The target is a PTS EIIB type-3 domain-containing protein.

Target sequence: MKILLVCAGGLSSSIVMKKVRKYGEEIGEDIVIEAVGVADCEEEAQKGYDCVLTAPQVRNRFKELQKMVSIPIEAMAPQDYAIGNAKNIVALAKKISAGKA

Starting antibody Fv, with heavy and light chains each numbered sequentially: VH: QVHLVQSGSELKKPGASVKVSCKASGYLSTIYHIKWVRQAPGQGLEWMGWINVRNDNTAYAQGFTGRFVFSLDTSVDTAFLEISSLKTEDTGIYYCATRAPISASGRGGDGDVPAVWGRGTLVTVSS VL: QSVLTQPPSASGTPGQSVNISCSGSSSNIGKYVVYWYQQLPGTAPKLLIYRDNKRPSGVPDRFSGSKSDTSASLAISGLRSEDEADYYCATFGGKAGALLFGGGTKLTVL

Predicted structure:
Amino acid sequence: MKILLVCAGGLSSSIVMKKVRKYGEEIGEDIVIEAVGVADCEEEAQKGYDCVLTAPQVRNRFKELQKMVSIPIEAMAPQDYAIGNAKNIVALAKKISAGKA
Amino acid sequence: QVHLVQSGSELKKPGASVKVSCKASGYLSTIYHIKWVRQAPGQGLEWMGWINVRNDNTAYAQGFTGRFVFSLDTSVDTAFLEISSLKTEDTGIYYCATRAPISASGRGGDGDVPAVWGRGTLVTVSS
Amino acid sequence: QSVLTQPPSASGTPGQSVNISCSGSSSNIGKYVVYWYQQLPGTAPKLLIYRDNKRPSGVPDRFSGSKSDTSASLAISGLRSEDEADYYCATFGGKAGALLFGGGTKLTVL
């Protein structure tokens, strides 16, 4: 599972990514997560990711981001991002990536 | 299915311009980027860049940031590659390509890489 | 020359197996997934393998891909005369997000 996180940057995205990677280890799954800003999203999303998840700070640009990426994209719930709820974040990634054929 | 139909061969002199077309048909709702790839005679594949049919954004690989222009006419589902000030080294086959279509329930899969290709347009530049 | 290195040619007889190598670096194959394309004479490239080792619908299972560290390999088992083509590996890691293609391998089936 390879997740692209679109965010405004800063320490909160680093914490979320750490928790997601640790959760992957705990459940015995290879979970890769990388973060980019809006400006780099279109190019990076073409590089073999399974899905895109957007942080709450970029929610006002979600429709713009939807036009940029041809892989599944969804906004994270603000509470899941805020606490770094890795179980819910990974479940969302799996849900929107389901049916990749 | 998605199909890409490219315009026919072109024979040009140095200094002229050419405009290659790439008409998309079929299930287009999952198509975002039309990618362009060059193949010089007897050579391998070379990435040129892409245009996004949803927002008109473009990206050009190094070496293609000058005389090469991607454009769209969305009224006829057609992407274009225009090459100005043609040189003999521009001779080659120019392909357009896009990702494989996905069902409405499955948007993942192969990702956004060339999977559906046009047949290519041969551009010959000769004095 | 290409950043991704492939042998310029390979050969085999019908029924045999062949491997086509693709050598890169930690900045490309070591970081990104690998794709393989088949180009039959006079035709456009066809996606043969994606995400290192997966086959699109319609690609026979005698085509398989693998990756180890900074190298990738395409294996073709049960060679047939219709497999005579050029084969390209591809991955990301180029400047400005360009998709890197290998130099190609011409496969001859004798």

All structures and binding outcomes here are computed predictions, not measurements.

## Variant 1

We change heavy arginine 54 to aspartate and light tyrosine 32 to isoleucine. The arginine rests against target Lys67, and the tyrosine against target Lys47.

Against the target, this form is predicted to perform far worse than the starting design, which we keep. No reliable complex emerges. Either the charge reversal or the lost aromatic ring could be responsible.

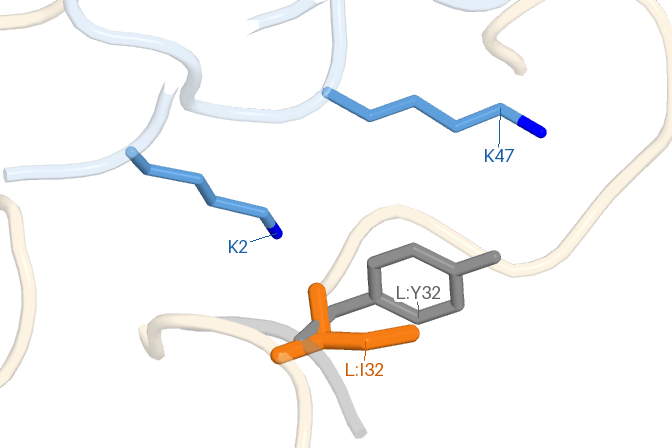
Light tyrosine 32 (gray) to isoleucine (orange), overlaid on the earlier pose, with target Lys2 and Lys47 in blue. Only one of the repeated predictions is pictured each time, with dashes for its possible hydrogen bonds; the text counts only contacts that most of the models share.

## Variant 2

In CDR-H3, we change heavy serine 105 to threonine and heavy glycine 108 to serine. The old residues only graze the target, the first at Ala98 and the second at Pro72 and Lys100.

Put simply, the binder is predicted to stick about as before, so we adopt neither change. Heavy Thr105 makes no lasting contact and heavy Ser108 just brushes target Asp50, suggesting that both positions are peripheral.

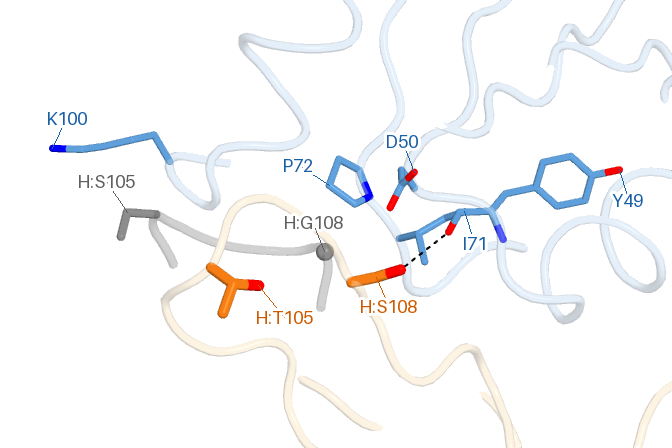
Heavy serine 105 to threonine and glycine 108 to serine, with target Asp50, Pro72 and Lys100.

## Variant 3

We change heavy isoleucine 34 to methionine, heavy aspartate 110 to alanine, light tyrosine 32 to phenylalanine and light alanine 96 to asparagine. Neither heavy residue steadily touches the target. The tyrosine lies against target Lys47, and light Ala96 grazes target Glu43.

Predicted binding goes down sharply, and we discard the set. The binder docks differently, with light Phe32 against target Glu43, Gln46 and Lys47 and the other three making no steady contact. These contacts do not explain the loss.

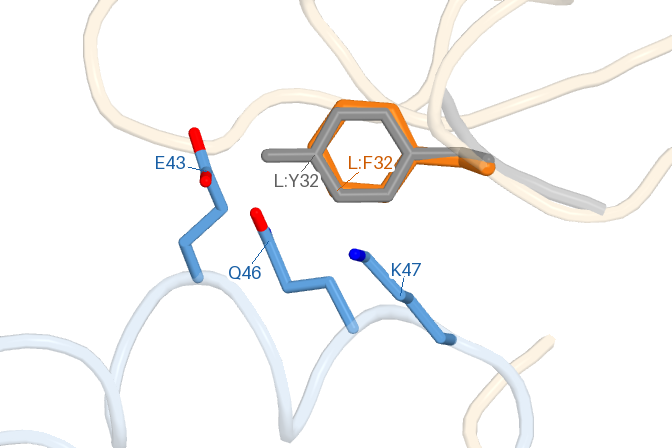
Light tyrosine 32 to phenylalanine in the new pose, with target Glu43, Gln46 and Lys47.

## Variant 4

We change heavy tyrosine 32 to threonine and heavy asparagine 55 to glutamate. This CDR-H1 tyrosine covers target Lys67, Val69 and Ser70, while the asparagine skims target Glu42, Lys67 and Met68.

Following these changes, the binder is predicted to bind more weakly than the start. It takes a different pose, with heavy Thr32 on target Pro72 and heavy Glu55 on target Gln66. Threonine may be too small to replace the ring, or the added acid may be unwelcome near target Glu42.

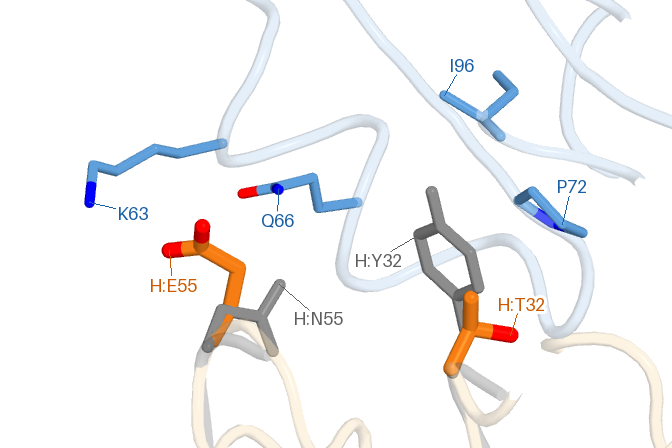
Heavy tyrosine 32 to threonine and asparagine 55 to glutamate in the new pose, with target Gln66 and Pro72.

## Variant 5

We change heavy lysine 35 to arginine and heavy glycine 106 to arginine. The lysine hydrogen-bonds to target Gln46, and the glycine brushes target Ala98 and Gly99.

The expectation is that this pair greatly weakens binding, so the start stays. The binder cannot be placed with confidence, perhaps because one or both bulky arginines lack room.

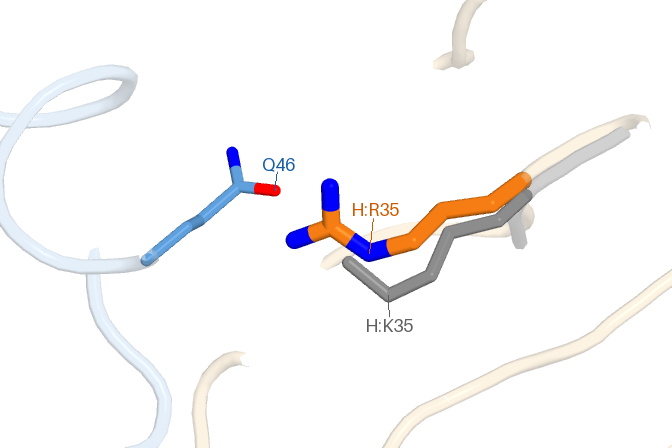
Heavy lysine 35 to arginine, overlaid on the earlier pose, with target Gln46.

## Variant 6

We change heavy tyrosine 32 to glutamate, heavy glycines 106 and 108 to leucine, and light phenylalanine 92 to leucine. The tyrosine covers target Lys67, Val69 and Ser70, the phenylalanine meets target Gln46 and Lys47, and the glycines make only glancing contacts.

With these changes, the complex is predicted to form far less readily. No convincing pose appears. Losing two interface rings is a plausible cause, though replacing the glycines may also distort CDR-H3.

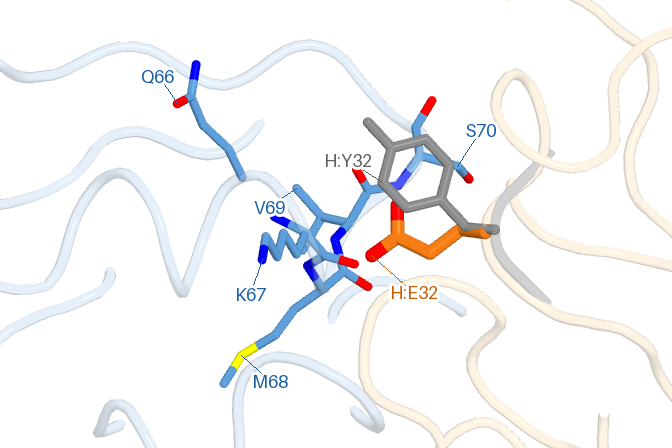
Heavy tyrosine 32 to glutamate, overlaid on the earlier pose, with target Lys67, Val69 and Ser70.

## Variant 7

Still working from the start, we change only heavy arginine 54 to phenylalanine, where CDR-H2 leans on target Lys67.

This form is predicted to perform far worse against the target. The pose shifts, and the ring hardly reaches that lysine. The position seems to need a flexible side chain, a positive charge or both.

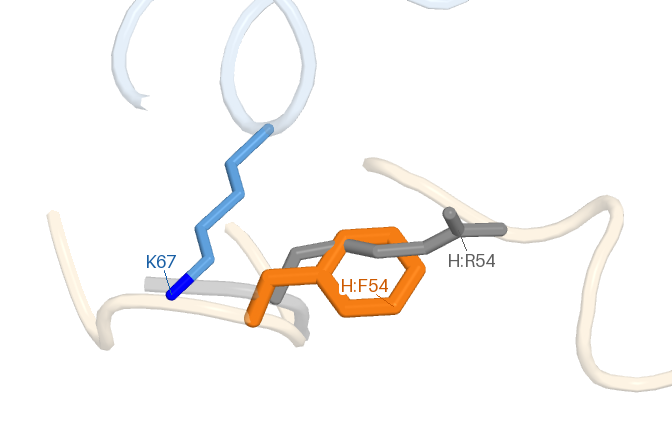
Heavy arginine 54 to phenylalanine, with target Lys67.

## Variant 8

We change light tyrosine 32 to alanine, where CDR-L1 meets target Lys47.

In short, the modelled binder sticks less tightly than the start. Alanine makes no steady contact, and light Arg51 loses its hydrogen bond to the backbone of target Gly48. The ring probably both covers the lysine's hydrocarbon stem and steadies neighboring contacts.

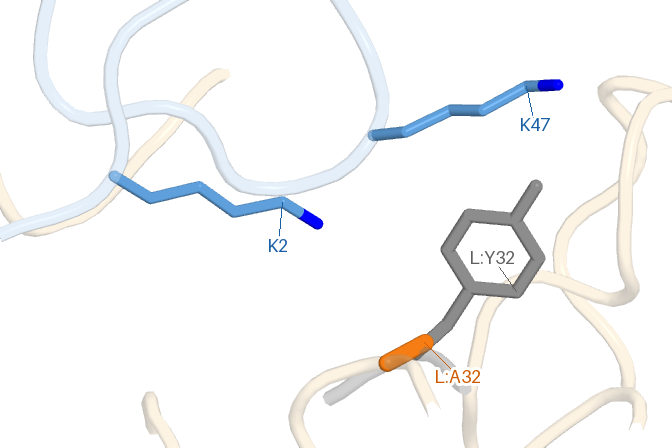
Light tyrosine 32 to alanine, with target Lys2 and Lys47.

## Variant 9

We change heavy asparagine 52 to tryptophan and light phenylalanine 92 to isoleucine. The asparagine hydrogen-bonds to target Glu42 and the backbone of target Lys67. The phenylalanine sits against target Gln46 and Lys47.

Computed binding falls steeply, and we drop the pair. There is no dependable structure to inspect. Tryptophan is unlikely to reproduce asparagine's compact polar bridge, but the lost phenyl ring may matter too.

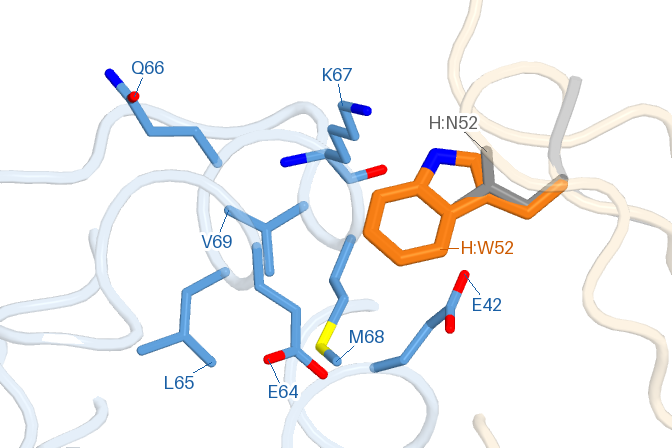
Heavy asparagine 52 to tryptophan, overlaid on the earlier pose, with target Glu42 and Lys67.

## Variant 10

We change heavy tryptophan 50 to serine, heavy asparagine 52 to histidine, heavy arginine 54 to glutamate and light tyrosine 32 to tryptophan. Between them, the heavy residues contact target Glu42, Gln46 and Lys67, while the tyrosine contacts target Lys47.

After these changes, the binder is expected to bind far more weakly than the start. It finds no clear pose. Rewriting so much of CDR-H2 may undo its fit around target Glu42, though no single change can be blamed.

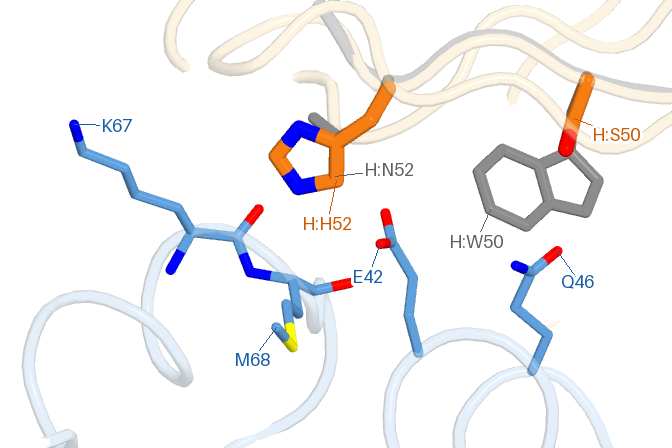
Heavy tryptophan 50 to serine and asparagine 52 to histidine, overlaid on the earlier pose, with target Glu42, Gln46 and Lys67.

## Variant 11

We change heavy arginine 54 to lysine, again at the contact with target Lys67.

The prediction is that this strengthens binding, making it the best design so far. Heavy Lys54 lies against the same residue, so the contacts do not explain the gain. Lysine keeps the charge and flexibility that phenylalanine lacks, and its slimmer tip may fit more easily than arginine's.

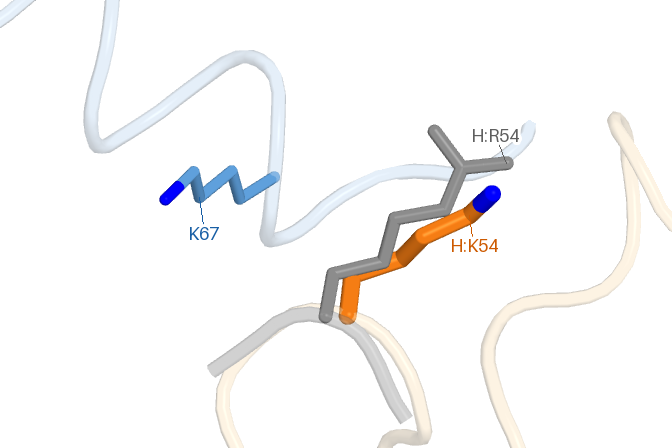
Heavy arginine 54 to lysine, with target Lys67.

## Variant 12

Carrying heavy Lys54 forward, we change heavy glycine 109 to glutamate, light tyrosine 32 to phenylalanine, light alanine 96 to serine and light glycine 97 to serine. Heavy Gly109 grazes target Asp50, and the tyrosine rests on target Lys47. The alanine brushes target Glu43, to which the light Gly97 backbone hydrogen-bonds.

With these changes, the complex is predicted to form more readily, and we keep all four. Light Ser97 retains the backbone bond, adds a side-chain bond to target Glu43, and nestles against that residue and target Gln46. The backbones of light Gly94, Lys95 and Ser96 now bond to target Lys47, which light Phe32 still covers. Light Phe92 loses touch with target Gln46, and heavy Glu109 has no steady partner. The richer CDR-L3 hydrogen-bond network probably explains the gain, though no change is isolated.

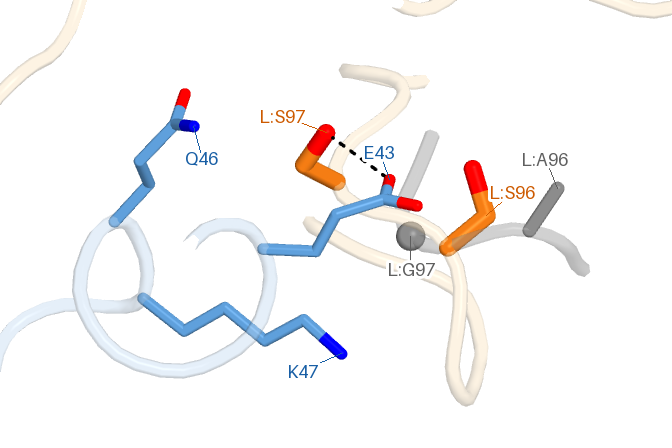
Light alanine 96 and glycine 97 to serine, with target Glu43, Gln46 and Lys47.

## Variant 13

We change heavy isoleucine 102 to glutamate and heavy glutamate 109 back to glycine. The isoleucine skims target Ser70, while heavy Glu109 has no lasting contact.

Predicted binding goes up, and both changes enter the best design so far. Heavy Glu102 still only skims target Ser70, and heavy Gly109 brushes target Gly48, Tyr49 and Asp50. Heavy Asp112 gains a backbone-to-backbone hydrogen bond with target Gln46, which loses its bond to heavy Lys35 and its contact with heavy Trp50. Heavy Tyr32 also loses a bond to the target Gln66 backbone. Removing an acid near target Asp50 may let CDR-H3 settle better, but either change could contribute.

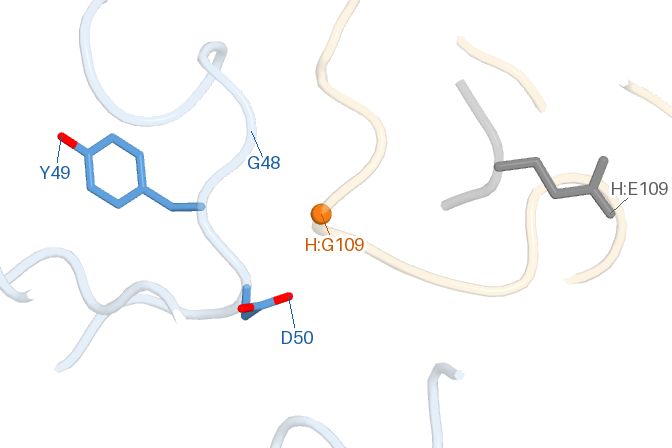
Heavy glutamate 109 to glycine in the new pose, with target Gly48, Tyr49 and Asp50.

## Variant 14

We change heavy asparagine 52 to aspartate, light phenylalanine 32 to valine, light serine 96 to lysine and light serine 97 to glycine. The asparagine bridges target Glu42 and Lys67, light Phe32 and Ser96 hold target Lys47, and light Ser97 bonds to target Glu43.

Put simply, the binder is predicted to stick far less tightly, so we keep none of these. No trustworthy pose results. Aspartate may repel target Glu42, while the light changes remove a ring and a bonding hydroxyl.

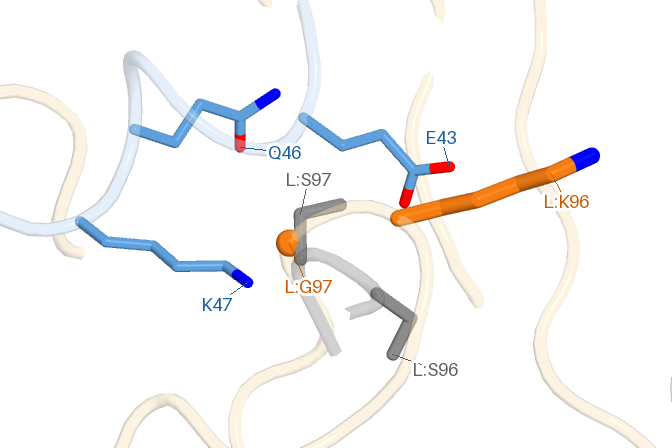
Light serine 96 to lysine and serine 97 to glycine, overlaid on the earlier pose, with target Glu43, Gln46 and Lys47.

## Variant 15

We change light phenylalanine 92 to aspartate and light serine 97 to arginine. The ring lies against target Lys47, and the serine bonds to target Glu43.

Modelled binding drops far below that of the best design so far, and no pose is well defined. Although the new charges look complementary to those partners, shape and hydrogen-bond geometry may matter more here.

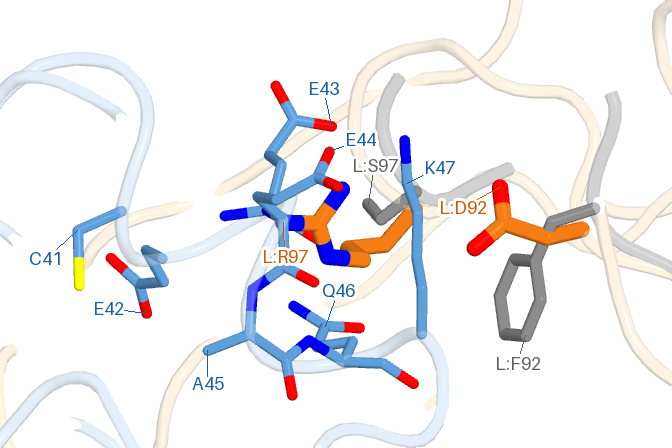
Light phenylalanine 92 to aspartate and serine 97 to arginine, overlaid on the earlier pose, with target Glu43, Gln46 and Lys47.

## Variant 16

We change heavy asparagine 55 to aspartate and heavy aspartate 112 to tyrosine. The asparagine now rests on target Lys67, while heavy Asp112 lies against target Gln46 and bonds to it backbone to backbone.

Following these changes, predicted binding is far weaker, and we discard both. The binder's placement is uncertain. Tyrosine may crowd target Gln46, or the new acid may sit too near target Glu42.

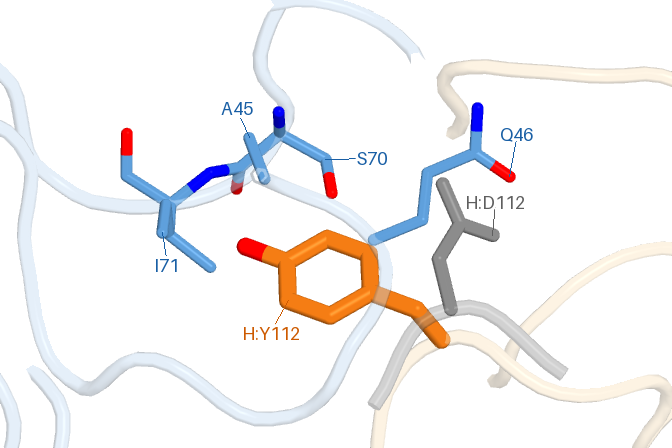
Heavy aspartate 112 to tyrosine, overlaid on the earlier pose, with target Gln46 and Ser70.

## Variant 17

We change heavy tyrosine 32 to asparagine and heavy tryptophan 50 to proline. The tyrosine covers target Lys67, Val69 and Ser70, and the tryptophan flanks target Glu42.

The expectation is that this greatly weakens binding, so neither change is kept. No reliable complex is found. Both aromatic surfaces are gone, and proline may also disturb the backbone leading into CDR-H2.

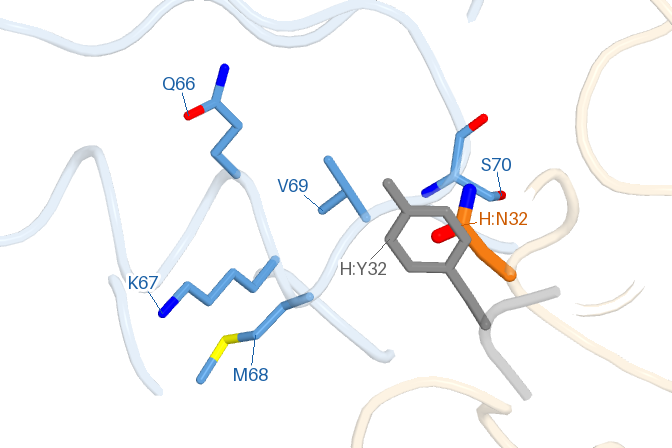
Heavy tyrosine 32 to asparagine, with target Lys67, Val69 and Ser70.

## What the predictions favor

The best design overall is variant 13, with a confidently modelled interface and far better predicted binding than the start. It carries heavy Lys54 and Glu102, and light Phe32, Ser96 and Ser97.

Final sequence: VH: QVHLVQSGSELKKPGASVKVSCKASGYLSTIYHIKWVRQAPGQGLEWMGWINVKNDNTAYAQGFTGRFVFSLDTSVDTAFLEISSLKTEDTGIYYCATRAPESASGRGGDGDVPAVWGRGTLVTVSS VL: QSVLTQPPSASGTPGQSVNISCSGSSSNIGKFVVYWYQQLPGTAPKLLIYRDNKRPSGVPDRFSGSKSDTSASLAISGLRSEDEADYYCATFGGKSSALLFGGGTKLTVL

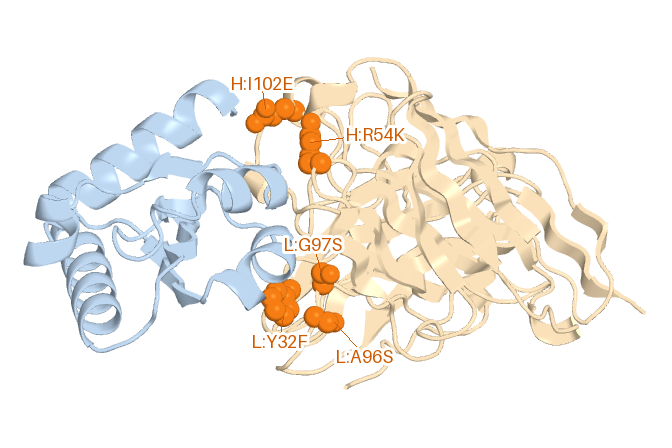
The final complex, with the target pale blue, the binder pale orange and side chains that differ from the start as orange spheres.

On the heavy chain, the predictions favor hydrogen-bond donors around target Glu42, supplied by heavy His33, Asn52 and Asn57, with heavy Trp50 alongside. Heavy His33 and Asp112 hold target Gln46, and heavy Arg99 bonds to target Ser70. Target Lys67 is best met by a ring at heavy 32 and a flexible, positive residue at heavy 54, preferably lysine.

On the light chain, they favor rings at 32 and 92 against target Lys47, with the CDR-L3 backbone bonding to the same lysine. A small hydroxyl side chain at light 97 suits target Glu43, and light Lys95 forms a salt bridge with target Asp40.

The clearest things to avoid are phenylalanine at heavy 54 and alanine at light 32, each tested alone. Combined changes also argue, less directly, against stripping other interface rings, adding acids to CDR-H2, or putting bulky residues at heavy 52, heavy 112 or light 97.